Biochemist: The residue that stands out in this acyl carrier protein from Hyphomicrobiales is the serine at the start of a helix, which in this family carries the phosphopantetheine arm.

The target is: MQLYDVVAGVLKIDPSDLCEQSNALNTPNWDSLRHIELMLAVETTFGANFSMAEMVSMQDLGDMRKLLEVKGVKFDDSEPIRLSA

The starting design, a 94-residue minibinder, is: SEIEELLERLESVLDEIIKAIKDEEDTREPIEEFREVMDEFLEKFPDAEEFFRAFQFLLEKLKNSRNDPRNFKLAEPVLRFLFRELPGYVLANN

Co-folded model of the target and the binder:
Amino acid sequence: MQLYDVVAGVLKIDPSDLCEQSNALNTPNWDSLRHIELMLAVETTFGANFSMAEMVSMQDLGDMRKLLEVKGVKFDDSEPIRLSA
Amino acid sequence: SEIEELLERLESVLDEIIKAIKDEEDTREPIEEFREVMDEFLEKFPDAEEFFRAFQFLLEKLKNSRNDPRNFKLAEPVLRFLFRELPGYVLANN
Repeated sequence: MQLYDVVAGVLKIDPSDLCEQSNALNTPNWDSLRHIELMLAVETTFGANFSMAEMVSMQDLGDMRKLLEVKGVKFDDSEPIRLSA
Repeated sequence: SEIEELLERLESVLDEIIKAIKDEEDTREPIEEFREVMDEFLEKFPDAEEFFRAFQFLLEKLKNSRNDPRNFKLAEPVLRFLFRELPGYVLANN
């Protein structure tokens, strides 16, 4: 399972445009509705459960990945993790 | 208008749900009422389905946060903000 593919699917953008610093301020289509849809899609895909505090305090995809790892999600080493756009 | 009446009913039931959660009361009846009004809304504006799916997700988070005041205080403003965007989303797509 690759995080960028899930997020890009919700936002209707190319996963190659995402990086660990991608957030609502710098990423196309990432508004309030899509943020909630992202949280739902990620919970469903990875079998995780986010609290409201986690959902509202999440600053970027890097924070999301770290939180998922804390919750026991293991990411495929083949995902091309990008530290900046 | 018909959309304004549906939005007023949805907001009223949303207020009842939030009040029931704040007062630690049973939310089953107002949540069922919300679903009934939502179903009526979706019959007329089916493009809003994604919006209501997000909305129901947040309601469940809000309900599950009732015993955690910090999470509850964060959830209500998010839910109300999303609700206030619904009319614009519906009008833009219809």

How do they meet?

Structural biologist: The binder's third and fourth helices cover that serine, S32, and the target's hydrophobic L33, I36, L40 and M52, with charged R34, E37 and E43 nearby. All structures and effects on binding here are computed, not measured.

Biochemist: What does the binder change A54L do?

Structural biologist: The modelled interface deteriorates. A54, on helix 3, rests against the target's I36, and with leucine the binder has no reliable placement. There is probably room only for something small.

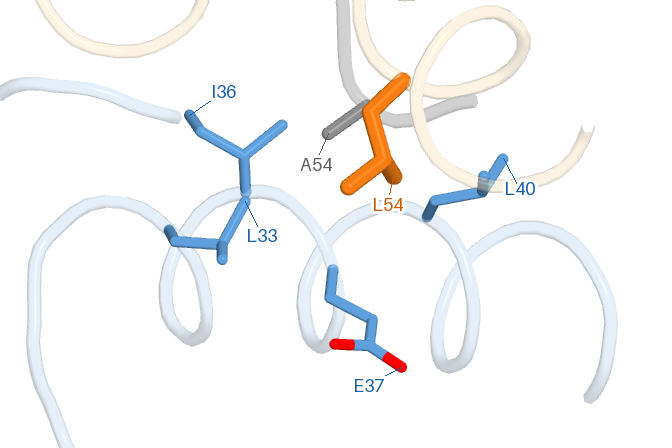
A54L beside target L33, I36, E37 and L40, with the old side chain gray, the new one orange and target residues blue. Each close-up shows one of several predicted models, with close polar atoms joined by dashes; only those that persist from model to model count as bonds in the text.

Biochemist: And F51L?

Structural biologist: The modelled interface deteriorates sharply. F51, also on helix 3, lies against the target's L33, and the variant finds no dependable pose. Leucine may lack the ring's reach.

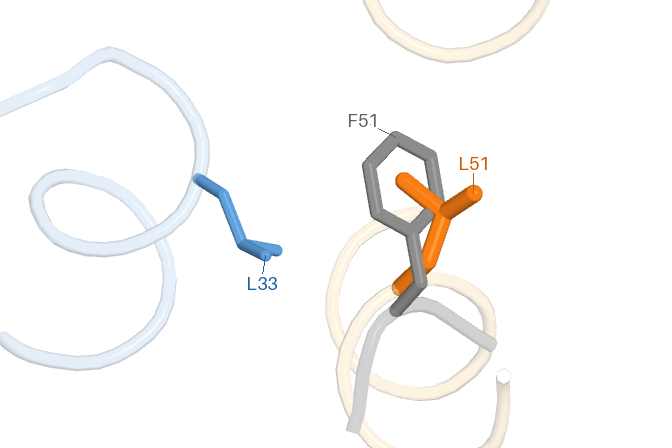
F51L beside target L33.

Biochemist: What about N64E?

Structural biologist: It improves the modelled interface and becomes the current lead. N64, on helix 3, has no lasting target contact, and glutamate only grazes the target's loop residue N49, which hardly explains the gain.

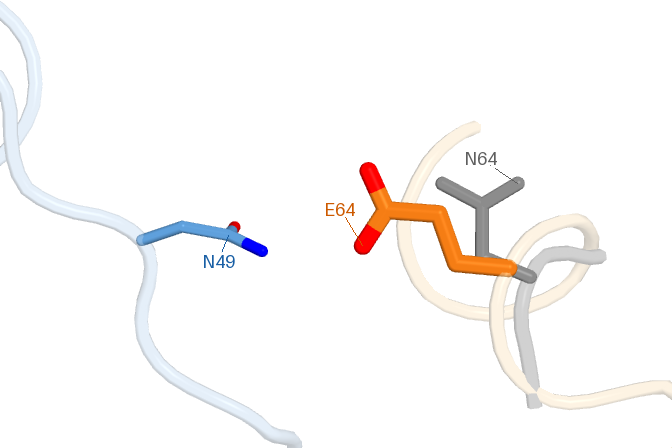
N64E beside target N49.

Biochemist: How does E50D+F81L fare?

Structural biologist: The modelled interface holds level, so the lead stays. On helix 3, the shorter aspartate keeps the salt bridge to the target's R34 and remains near the like-charged E37. On helix 4, leucine loses F81's contact with the target's S32, at no evident net cost.

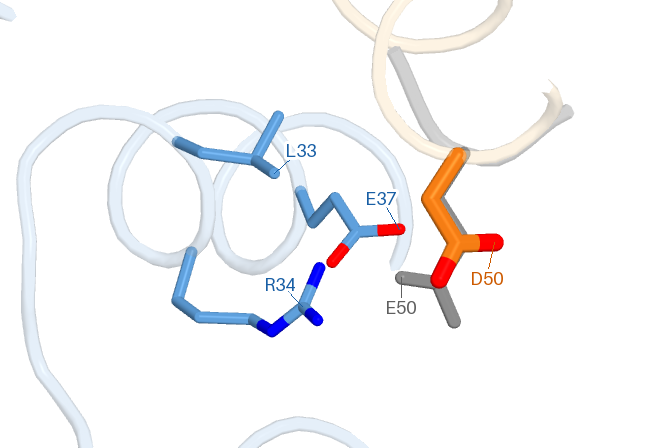
E50D beside target L33, R34 and E37.

Biochemist: And A54M+F57L?

Structural biologist: A large deterioration of the modelled interface follows, with no trustworthy pose. In the lead, F57 on helix 3 spreads across the target's I36, M39, L40, E43 and M55. Leucine would cover less, while methionine may crowd I36 as suspected for A54L. Either could be responsible.

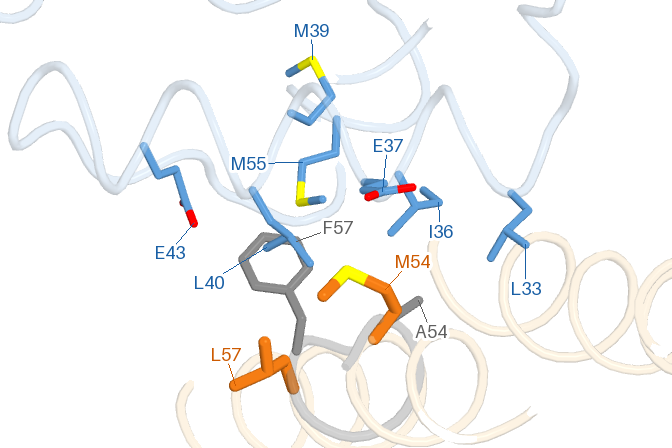
A54M+F57L beside target L33, I36, E37, M39, L40, E43 and M55.

Biochemist: What happens with E85D?

Structural biologist: The modelled interface deteriorates greatly. Either acid at this helix 4 position merely brushes the target's S32, so the contacts don't explain it. Aspartate's weaker preference for helices might contribute.

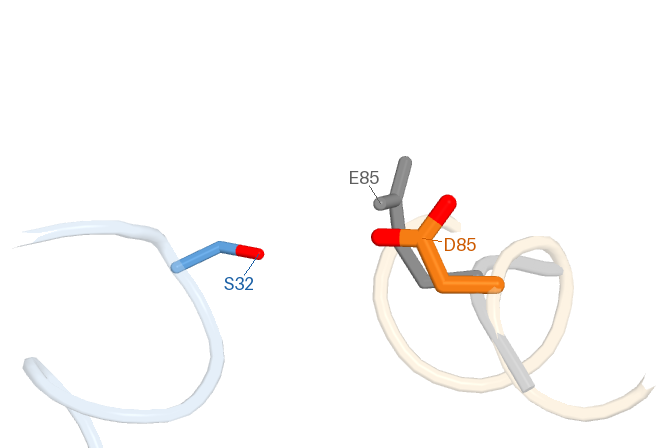
E85D beside target S32.

Biochemist: Next, F51N+L82M?

Structural biologist: This step makes the modelled interface deteriorate. Polar asparagine gives up F51's contact with the target's L33, while methionine on helix 4 touches L33 as L82 does. Farther away, the binder's N71 loses its hydrogen bonds to the backbone of target M52 and A53, and its L74 leaves A53. The missing ring is a plausible cause, though it isn't isolated.

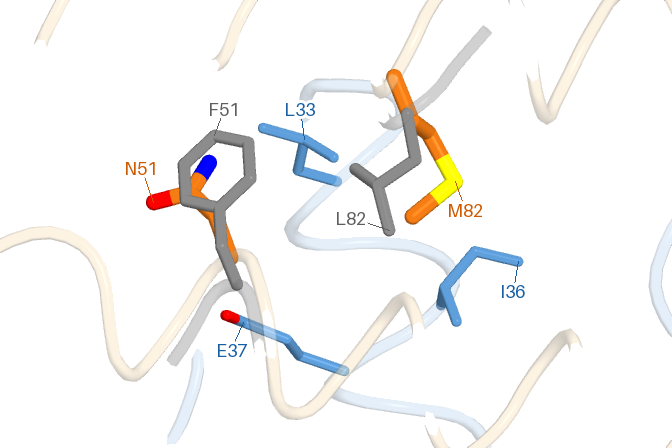
F51N+L82M beside target L33, I36 and E37.

Biochemist: What of I31E+E50D?

Structural biologist: The modelled interface deteriorates severely, and the docking becomes uncertain. I31, on helix 2, makes no steady target contact. Since E50D is tolerated alongside F81L, suspicion falls on I31E, whose charge may disturb the binder's own fold.

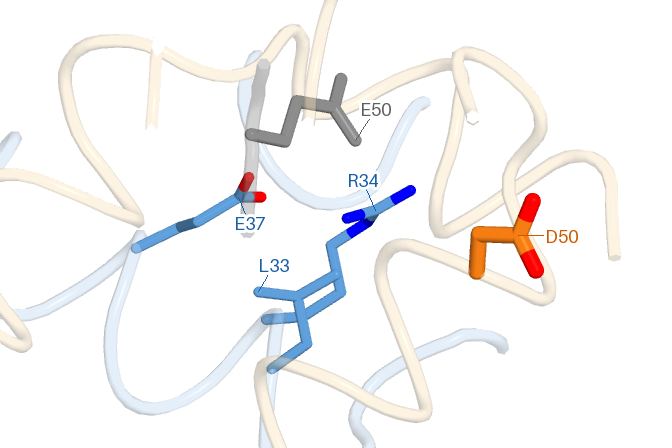
E50D beside target L33, R34 and E37, with the variant laid onto the earlier design's pose.

Biochemist: And R70E+F81L?

Structural biologist: The modelled interface is essentially unchanged, and neither change is kept. On helix 4, the binder loses R70's faint touch on the target's A53 and, again, F81's contact with S32. Both seem dispensable.

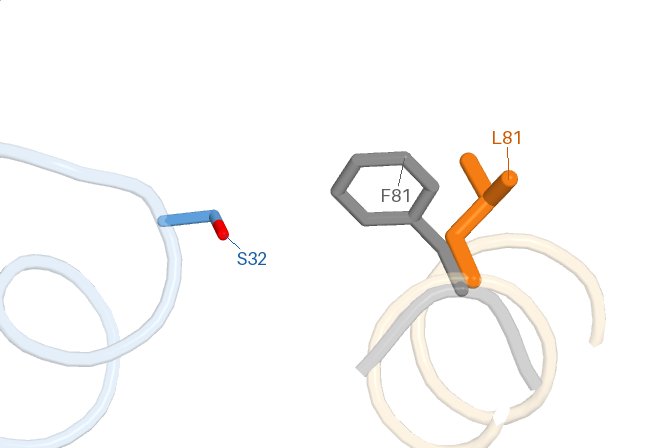
F81L beside target S32.

Biochemist: What does L58W do?

Structural biologist: It causes a steep deterioration of the modelled interface. L58, on helix 3, fits against the target's I36 and M52. With tryptophan no convincing pose emerges, presumably because the larger side chain holds the surfaces apart.

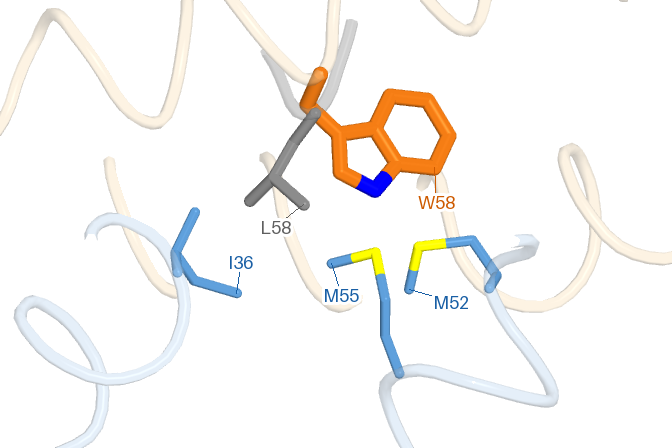
L58W beside target I36, M52 and M55, with the variant laid onto the earlier design's pose.

Biochemist: And F51L, now with N64E present?

Structural biologist: Again the modelled interface deteriorates sharply. Leucine does reach the target's L33, but the binder shifts, losing the contacts of its E50 with R34, A54 with I36, and N71 with the M52 backbone. The ring may help set the angle of the whole binder.

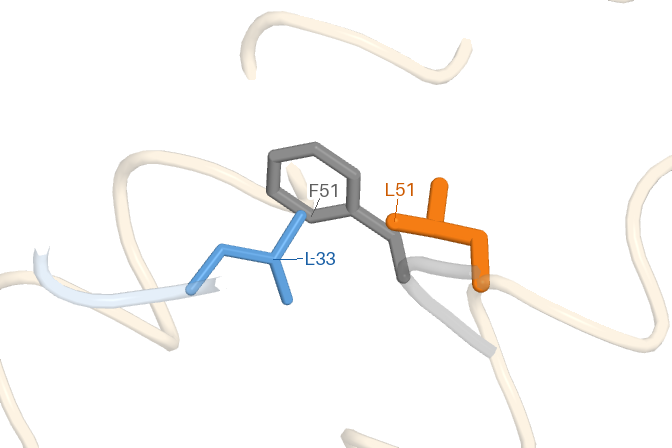
F51L beside target L33.

Biochemist: What about F51A?

Structural biologist: The modelled interface deteriorates heavily, leaving no credible pose. A methyl group probably cannot replace the ring's cover over the target's L33.

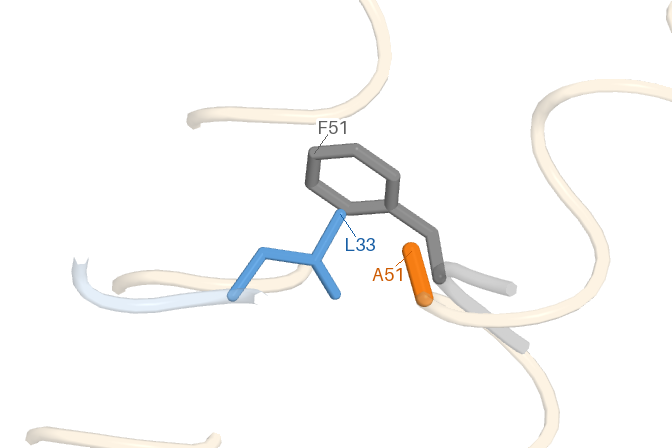
F51A beside target L33, with the variant laid onto the earlier design's pose.

Biochemist: How about E50D+R80Y?

Structural biologist: The modelled interface improves, and both join N64E in the current lead. D50 keeps the salt bridge to the target's R34 and now sits against L33 and E37, despite sharing the latter's charge. Position 80, on helix 4, has no steady target contact before or after, and the binder's V78 slips off M52. Closer seating may help, but E50D brings no gain in its earlier pairings, so neither change earns the credit alone.

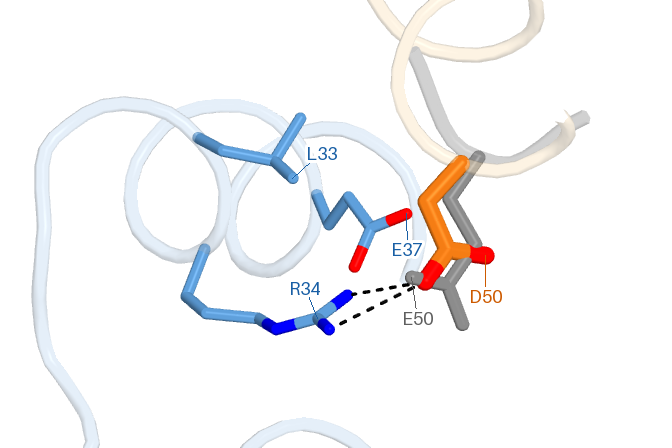
E50D beside target L33, R34 and E37.

Biochemist: And E49A?

Structural biologist: This step improves the modelled interface and is carried into the current lead. Neither residue at this helix 3 position engages the target, and the binder's K61 loses contact with M55, so the contacts offer no reason. Alanine may steady the helix, or removing an acid may suit an acidic target.

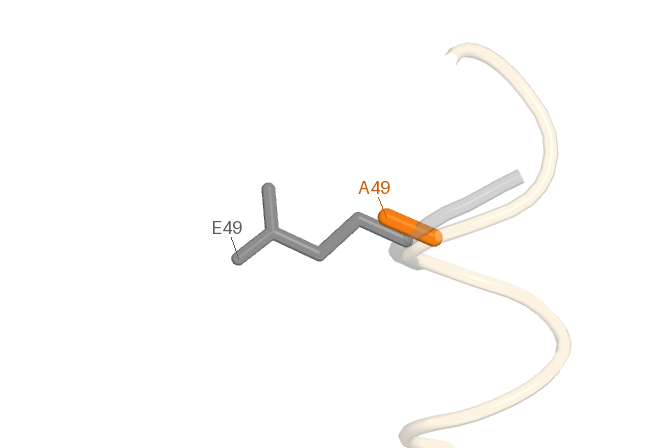
E49A, with no target residue close enough to be drawn.

Biochemist: What comes of R53T?

Structural biologist: The modelled interface deteriorates. In the current lead, R53 on helix 3 forms a salt bridge with the target's E37 and lies along L40. Short, neutral threonine loses the bridge and scarcely reaches L40, while the binder's V78 leaves I36. Both length and charge appear useful.

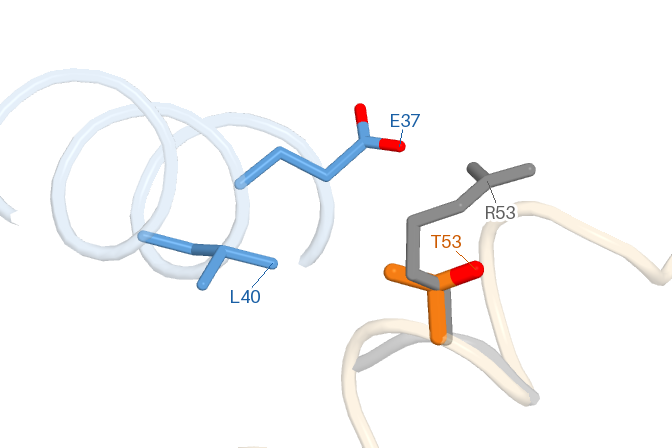
R53T beside target E37 and L40.

Biochemist: And L82Q?

Structural biologist: Here the modelled interface deteriorates. L82 rests on the target's S32 and L33, whereas glutamine meets I36 instead. The binder's D50 loses its contacts, including the R34 salt bridge, and new contacts from its K61 to M55 and Y89 to L33 don't compensate. A nonpolar side chain seems better suited beside L33.

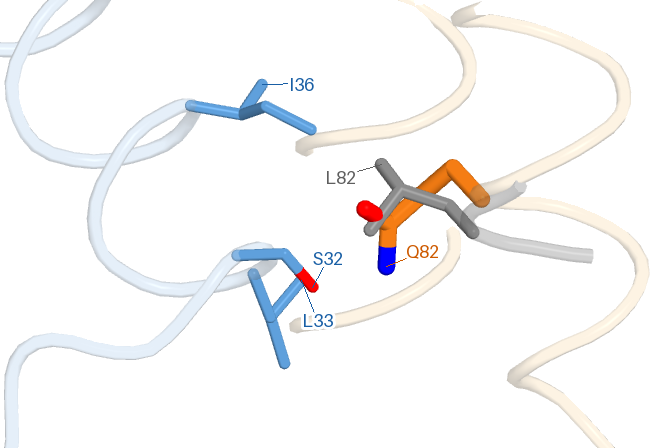
L82Q beside target S32, L33 and I36.

Biochemist: What about F51W?

Structural biologist: The deterioration of the modelled interface is large. Tryptophan hardly meets the target's L33, and the binder's D50, V78 and F81 come away from L33, I36 and S32, respectively. Its E85 gains a hydrogen bond to S32 and its K61 touches M55, to no avail. Shape seems to matter beyond being aromatic.

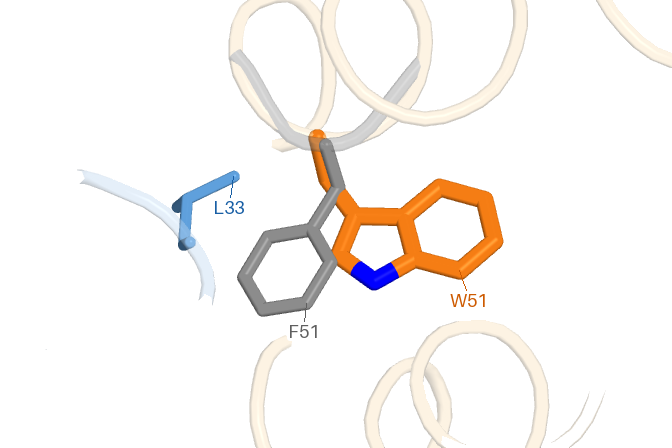
F51W beside target L33.

Biochemist: Which design is best overall?

Structural biologist: The one carrying E49A+E50D+N64E+R80Y. Its interface is confidently predicted and much improved over the start.

Its sequence is: SEIEELLERLESVLDEIIKAIKDEEDTREPIEEFREVMDEFLEKFPDAADFFRAFQFLLEKLKESRNDPRNFKLAEPVLYFLFRELPGYVLANN

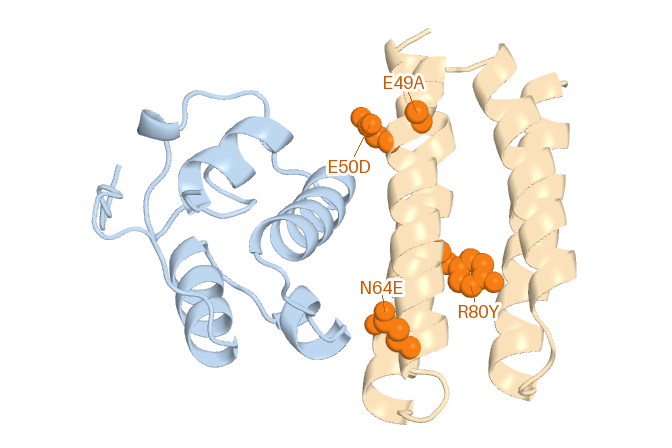
The final complex, with the target pale blue, the binder pale orange and side chains that differ from the start as orange spheres.

Biochemist: So what does this target want from a binder?

Structural biologist: The predictions favor a closely fitted hydrophobic center: the binder's F51 and L82 against the target's L33, a small A54 against I36, and L58 against I36 and M52. F57 makes the broadest contact, though it is never changed alone.

Around that center, they favor an acid at binder position 50 facing R34 and a long, positive R53 facing E37. The binder's K61 pairs with E43 and hydrogen-bonds to the target's N49 and F50 backbone, while its N71 bonds to the backbone of M52 and A53, with L74, A75 and V78 around M52. None of those five is varied, so their importance is inferred. Away from the center, E64, A49 and the D50 and Y80 pair are favored for less clear reasons, and F81 appears replaceable.

The predictions argue against bulk at binder positions 54 and 58, smaller or larger replacements for F51, glutamine at 82, threonine at 53, aspartate at 85 and probably a charge at 31.